# Reading a nanobody interface on a histidine kinase

The target was a histidine kinase sequence from Desulfobulbaceae, possibly a single domain.

Target sequence: MKDLQWNREFALEQAGEDEELLAELLELLISASGADLARIKQGYQEQDAGKMADAAHSIKGAAASLGIEEFRQTASALEQAGRSGDLAGAFALLPALEDIISQLADLK

Starting nanobody: EVQLVESGGGLVQAGESLRLSCAASGSLFNVLAMGWYRQPPGKQREGVAAISPRGRTSYAESVKGRFAISKANAKNTVYLQMNSLRPEDTAVYYCKVDLTGSSYWGQGTQVTVSS

All structures and changes in binding described here were predicted, not measured. Numbering runs sequentially along each chain, without an antibody scheme.

The nanobody sat mainly against the target's helices. In CDR2, Ala50, Ser52, Arg56 and Ser58 lined the target's stretch from Phe91 to Asp99, while Arg54 reached the target's N-terminus and Glu70. Leu32 of CDR1 and Thr100 of CDR3 met target Gln73, and framework Tyr37 rested on target Ala88.

Each design altered the parent sequence, meaning the best nanobody so far, and was compared with it.

## 1. Arginine 56 to histidine

Arg56 lay along target Pro95, Glu98 and Asp99, forming a salt bridge with the last. With histidine there, the binder was predicted to grip far worse. His56 hydrogen-bonded to Asp99 but no longer reached Glu98, and binder Arg54 took over the salt bridge. The ring may have fitted poorly, though these contacts hardly explain so large a loss.

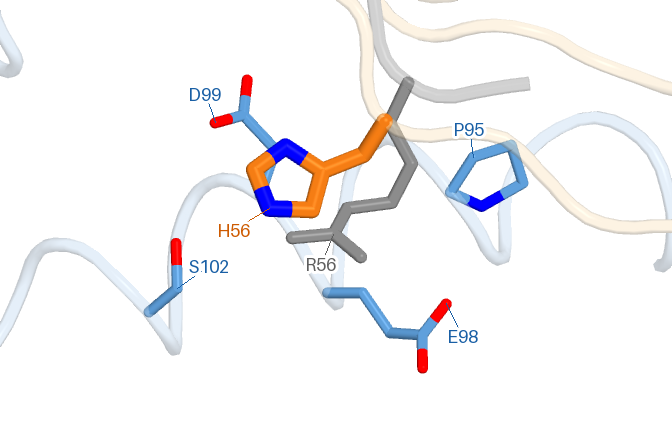
Arginine 56 to histidine beside Pro95, Glu98 and Asp99, with the old side chain gray, the new one orange and target residues blue. Only one of the repeated predictions is pictured each time, with dashes for its possible hydrogen bonds; a bond that most other predictions lack is treated as absent in the text.

## 2. Leucine 32 to glycine, serine 52 to glycine

Leu32 touched target Gln73 and Thr74; Ser52 touched target Pro95 and Ala96 and hydrogen-bonded to Asp99. The modelled variant was seemingly a much weaker binder. It had no reliable pose. Glycines remove packing surface and loosen loops, and either substitution could have been responsible.

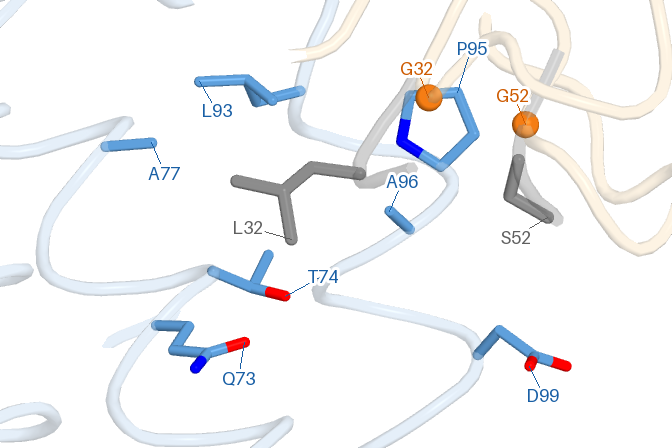
Glycines at binder positions 32 and 52, with target Gln73, Thr74, Pro95, Ala96 and Asp99.

## 3. Threonine 100 to valine

Thr100 rested against target Gln73 and hydrogen-bonded to it. This substitution raised predicted affinity, and the design became the parent sequence. Val100 kept the packing without the bond, and binder Leu32 gained contact with target Leu93. Valine resembles threonine with a methyl replacing the hydroxyl, so nonpolar contact apparently served better here.

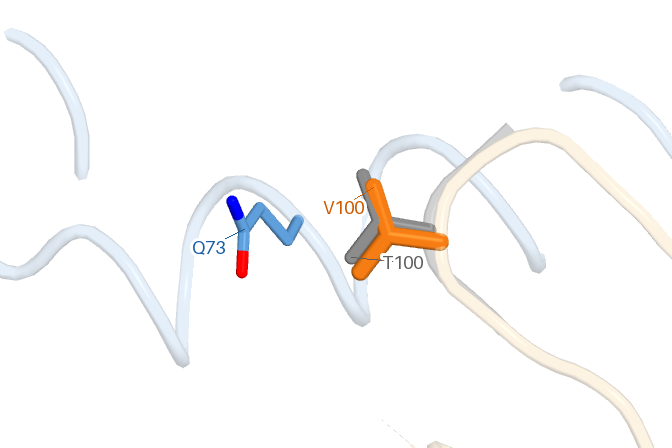
Threonine 100 to valine beside target Gln73.

## 4. Arginine 56 to valine, valine 100 to alanine

Arg56 spanned target Pro95, Glu98 and Asp99, and Val100 touched target Gln73. In sum, the pair was a predicted setback. Val56 retained Pro95 and Asp99 but lost Glu98 and the salt bridge; Ala100 still met Gln73. The lost charge pair may have mattered in this sequence, but neither substitution was tested alone.

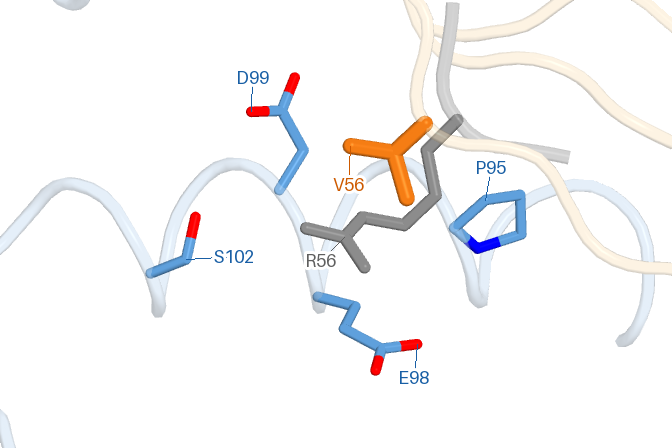
Arginine 56 to valine near target Pro95, Glu98 and Asp99.

## 5. Alanine 33 to proline

Ala33, in CDR1, only grazed target Ala92 and Leu93. With proline, the computed grip was far worse. No dependable pose emerged. Proline restricts the backbone and lacks an amide hydrogen, so it may have distorted the base of the loop.

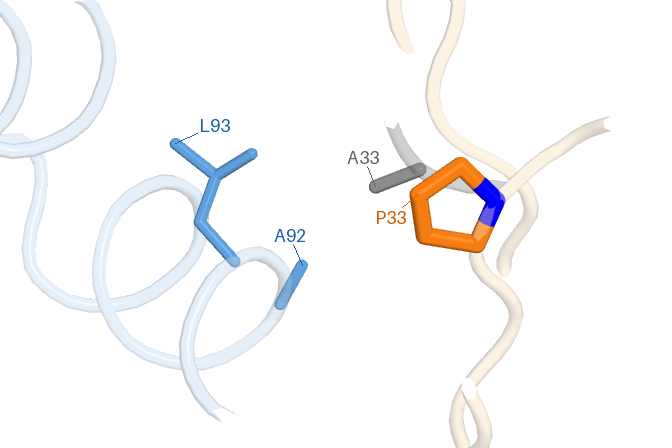
Alanine 33 to proline beside target Ala92 and Leu93.

## 6. Valine 100 to alanine, serine 103 to asparagine

Val100 touched target Gln73, whereas binder Ser103 had no consistent partner. Modelled with the target, the variant was seemingly no different as a binder, and the parent sequence stayed. Ala100 still reached Gln73, and Asn103 found no lasting contact. A methyl group probably sufficed at position 100.

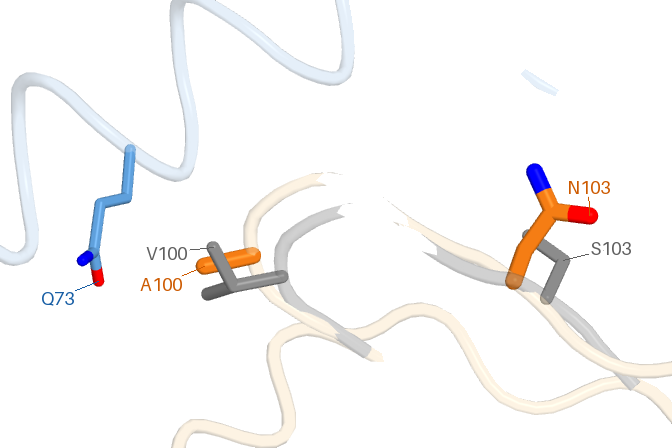
Valine 100 to alanine and serine 103 to asparagine, with target Gln73.

## 7. Serine 52 to isoleucine

Ser52 sat against target Pro95 and Ala96, hydrogen-bonding to Asp99. Isoleucine sharply lowered predicted affinity. It touched the same residues without the bond, while binder Arg54 lost target Gln103 and binder Ser58 lost target Phe91. The branched side chain probably needed more room and displaced its neighbours.

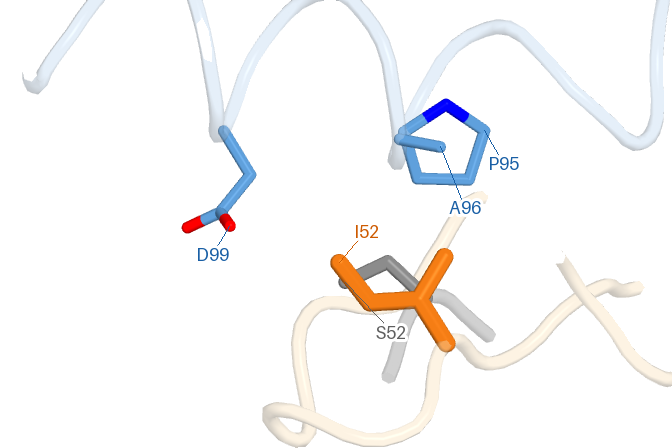
Serine 52 to isoleucine against target Pro95, Ala96 and Asp99.

## 8. Alanine 50 to methionine, glycine 55 to histidine

Ala50 lay on target Ala92, and Gly55 merely brushed target Asp99. Together, the substitutions were a major predicted setback. The complex could not be modelled with confidence. Methionine may have crowded the helix, or histidine may have strained the CDR2 turn.

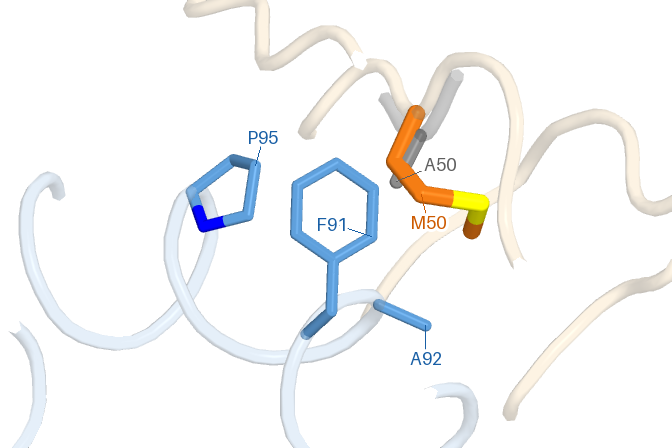
Alanine 50 to methionine facing target Phe91, Ala92 and Pro95.

## 9. Serine 52 to alanine

Ser52 offered its hydroxyl to target Asp99, beside Pro95 and Ala96. With alanine, the binder was expected to grip about equally well, and the parent sequence was retained. Ala52 kept Pro95 and Ala96 without the hydrogen bond, and the Asp99 salt bridge passed from binder Arg56 to Arg54. Set beside isoleucine, this suggested that small size mattered more than the hydroxyl.

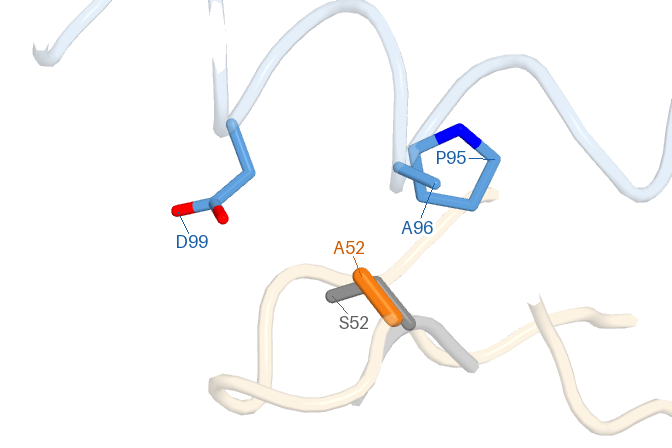
Serine 52 to alanine beside target Pro95, Ala96 and Asp99.

## 10. Serine 52 to glycine, arginine 54 to histidine

Ser52 met target Pro95, Ala96 and Asp99. Arg54 touched target Met1, Asp99 and Gln103, hydrogen-bonded to the Lys2 backbone and paired with Glu70. The modelled variant appeared a far weaker binder. Gly52 scarcely reached the helix, and His54 merely rested on Lys2 and Asp99. Losing arginine's polar network was a plausible cause, although glycine may have contributed.

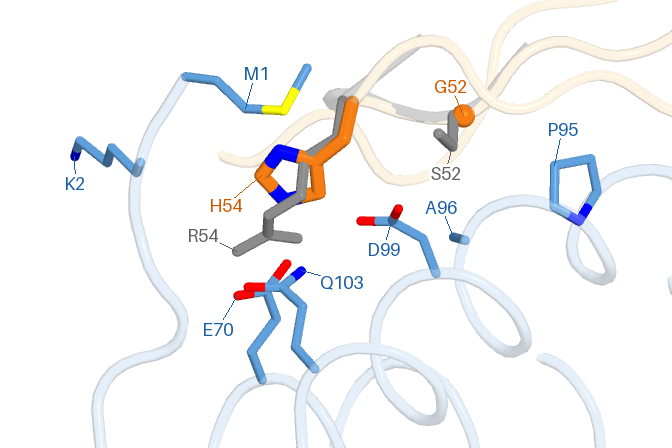
Arginine 54 to histidine and serine 52 to glycine, with target Met1, Lys2, Glu70, Pro95, Ala96, Asp99 and Gln103.

## 11. Glycine 55 to asparagine

Gly55 made only glancing contact with target Asp99. Asparagine lowered computed affinity. It had no stable partner, and the Asp99 salt bridge moved from binder Arg56 to Arg54. That exchange had been harmless in design 9, so the contacts leave the loss unexplained; perhaps the turn preferred glycine's flexibility.

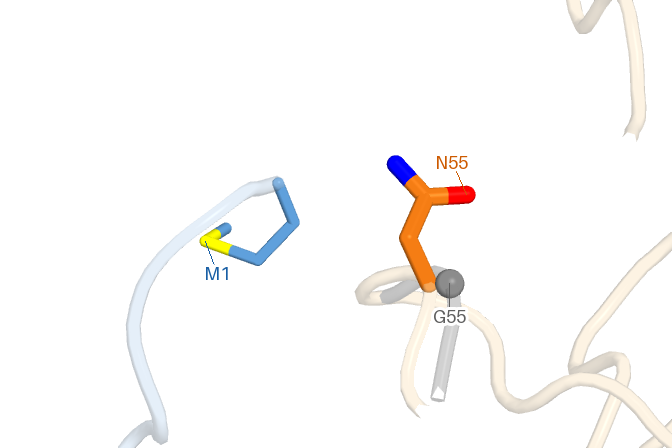
Glycine 55 to asparagine, with target Met1.

## 12. Serine 58 to arginine, valine 100 to alanine

Ser58 touched target Phe91 and Pro95, and Val100 touched target Gln73. The pair was a predicted improvement and entered the parent sequence. Both positions kept their partners, while binder Ala33 settled on target Ala92 and binder Tyr37 on target Phe91. Arginine's long aliphatic stem may have covered this nonpolar patch better. The neutral result with Ala100 in design 6 pointed toward Arg58, without isolating it.

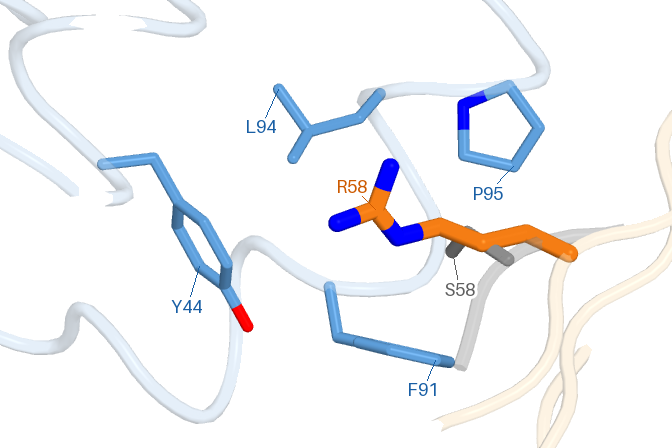
Serine 58 to arginine near target Phe91, Leu94 and Pro95.

## 13. Serine 52 to asparagine

Ser52 now touched target Ala96 and Asp99, still hydrogen-bonding to the latter. With asparagine, the predicted grip was much worse. No trustworthy pose was found. Asparagine can also donate hydrogen bonds, so its extra bulk was the likelier problem, as with isoleucine.

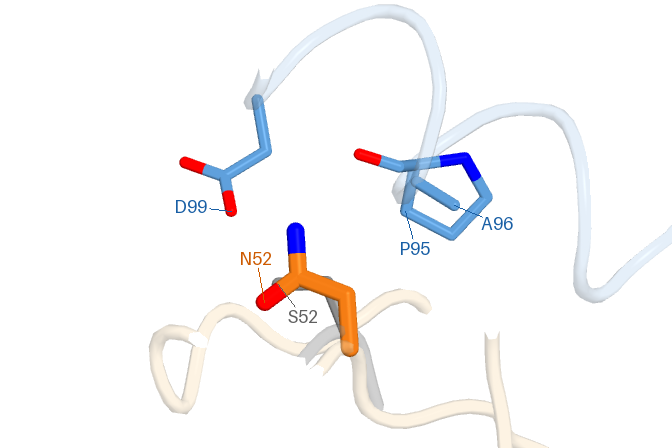
Serine 52 to asparagine, laid onto the parent's pose beside target Pro95, Ala96 and Asp99.

## 14. Alanine 33 to glutamine, alanine 100 to glutamate

Ala33 rested on target Ala92, and Ala100 on target Gln73. In the model, this variant seemed a far weaker binder. Its placement was uncertain. Glutamine may have been too large beside the helix, or glutamate's charge unwelcome where nonpolar residues had served.

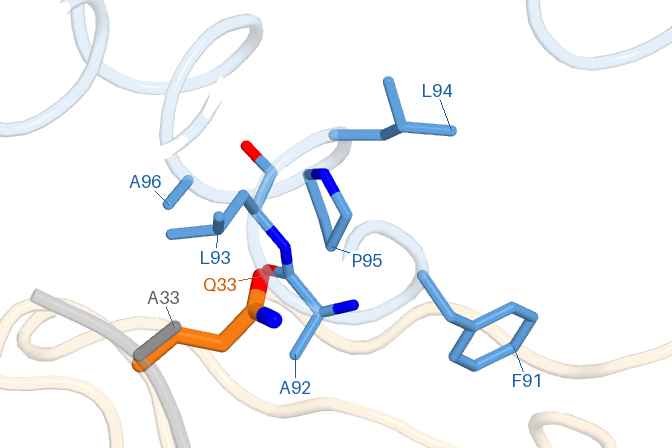
Alanine 33 to glutamine, laid onto the parent's pose near target Ala92, Leu93 and Ala96.

## 15. Arginine 54 to lysine

Arg54 formed salt bridges with target Glu70 and Asp99 and hydrogen-bonded to the Lys2 backbone. Lysine greatly lowered predicted affinity. It touched target Met1 and Gln103 but made none of those polar links, although binder Arg56 regained its bridge to Asp99. Charge alone was apparently insufficient: arginine's flat guanidinium can engage several acceptors at once.

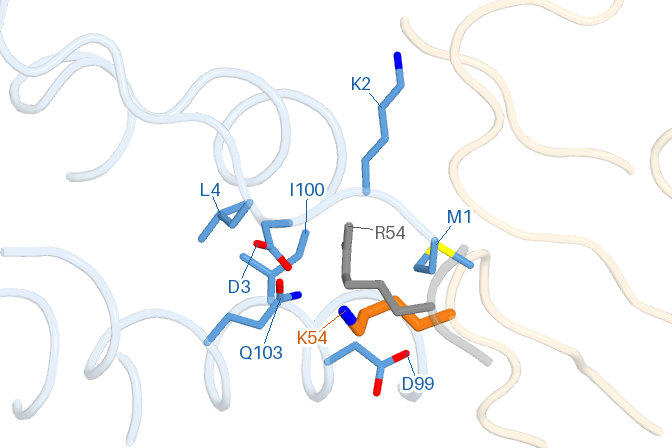
Arginine 54 to lysine among target Met1, Lys2, Asp99 and Gln103.

## 16. Alanine 33 to phenylalanine, alanine 50 to glutamate

Both alanines touched target Ala92, and Ala50 also met target Phe91. Overall, this was a severe predicted setback. The variant lacked a credible pose. A large ring could have collided with the helix, and a carboxylate would be costly to bury against nonpolar residues; their effects could not be separated.

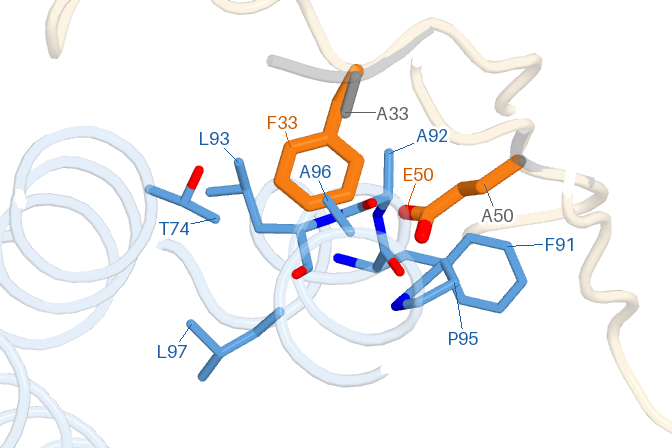
Alanine 33 to phenylalanine and alanine 50 to glutamate, laid onto the parent's pose near target Phe91, Ala92 and Leu93.

## 17. Arginine 56 to valine, aspartate 98 to phenylalanine

Arg56 lay along target Pro95, Glu98 and Asp99, now without a salt bridge. Asp98, in the binder's CDR3, touched target Leu93. With both substitutions, the binder was predicted to grip better, and this became the parent sequence.

Val56 kept Pro95 and Asp99, while Phe98 covered Ala92 and Leu93. Binder Arg58 reached target Leu94, and binder Lys96 paired with target Asp86. An aromatic ring plausibly suited the nonpolar surface better than a carboxylate. Unlike in design 4, Val56 had no salt bridge to forfeit, but neither substitution can be credited alone.

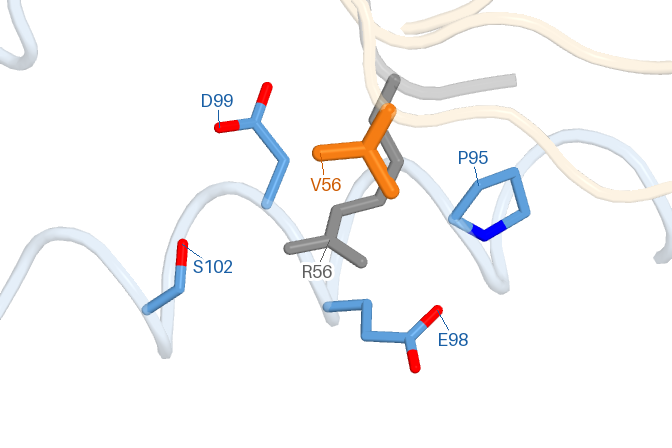
Arginine 56 to valine beside target Pro95, Glu98 and Asp99.

## 18. Leucine 32 to phenylalanine, arginine 54 to lysine

Leu32 touched target Gln73, while Arg54 linked target Glu70, Asp99 and the Lys2 backbone. The modelled variant was seemingly a much weaker binder. It had no convincing pose. Lysine alone had been damaging in design 15 and could account for this, leaving phenylalanine's effect unknown.

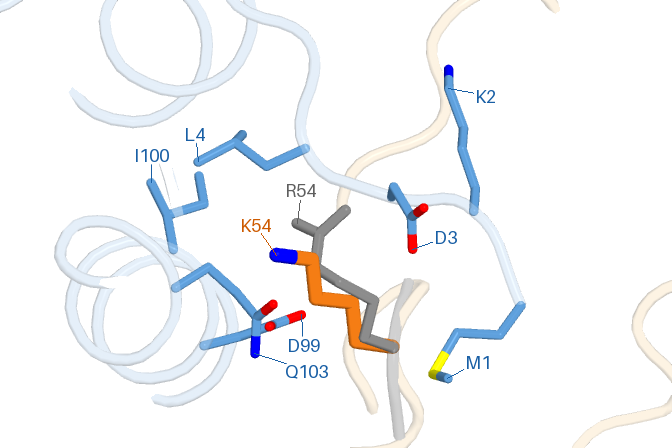
Arginine 54 to lysine, laid onto the parent's pose near target Met1, Lys2, Asp99 and Gln103.

## What this target wants from a binder

Design 17 was the best overall, with a confidently modelled interface and far better predicted binding than the start. It differed from the start by Val56, Arg58, Phe98 and Ala100.

Final sequence: EVQLVESGGGLVQAGESLRLSCAASGSLFNVLAMGWYRQPPGKQREGVAAISPRGVTRYAESVKGRFAISKANAKNTVYLQMNSLRPEDTAVYYCKVFLAGSSYWGQGTQVTVSS

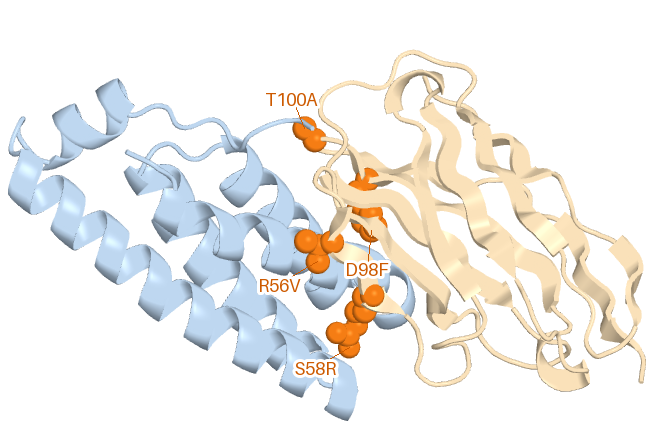
The final complex, with the target pale blue, the binder pale orange and side chains differing from the start as orange spheres.

The predictions favored a polar anchor beside close nonpolar packing. The anchor was binder Arg54, joining target Glu70, Asp99 and the Lys2 backbone. The packing covered target Phe91 through Pro95, using binder Tyr37, Arg58 and Phe98, with alanines at 33 and 50 where the helix came close. Binder position 52 suited serine or alanine, 55 suited glycine, and 100 suited a small nonpolar residue beside Leu32 at target Gln73. Valine at 56 was favored only alongside Phe98, in a parent where Arg54 already paired with Asp99.

The predictions argued against replacing Arg54, even with lysine, and against larger residues at 52, histidine at 56 or proline at 33. Bulky or charged residues at 33 and 50 also looked unpromising, though they were tested only in combination.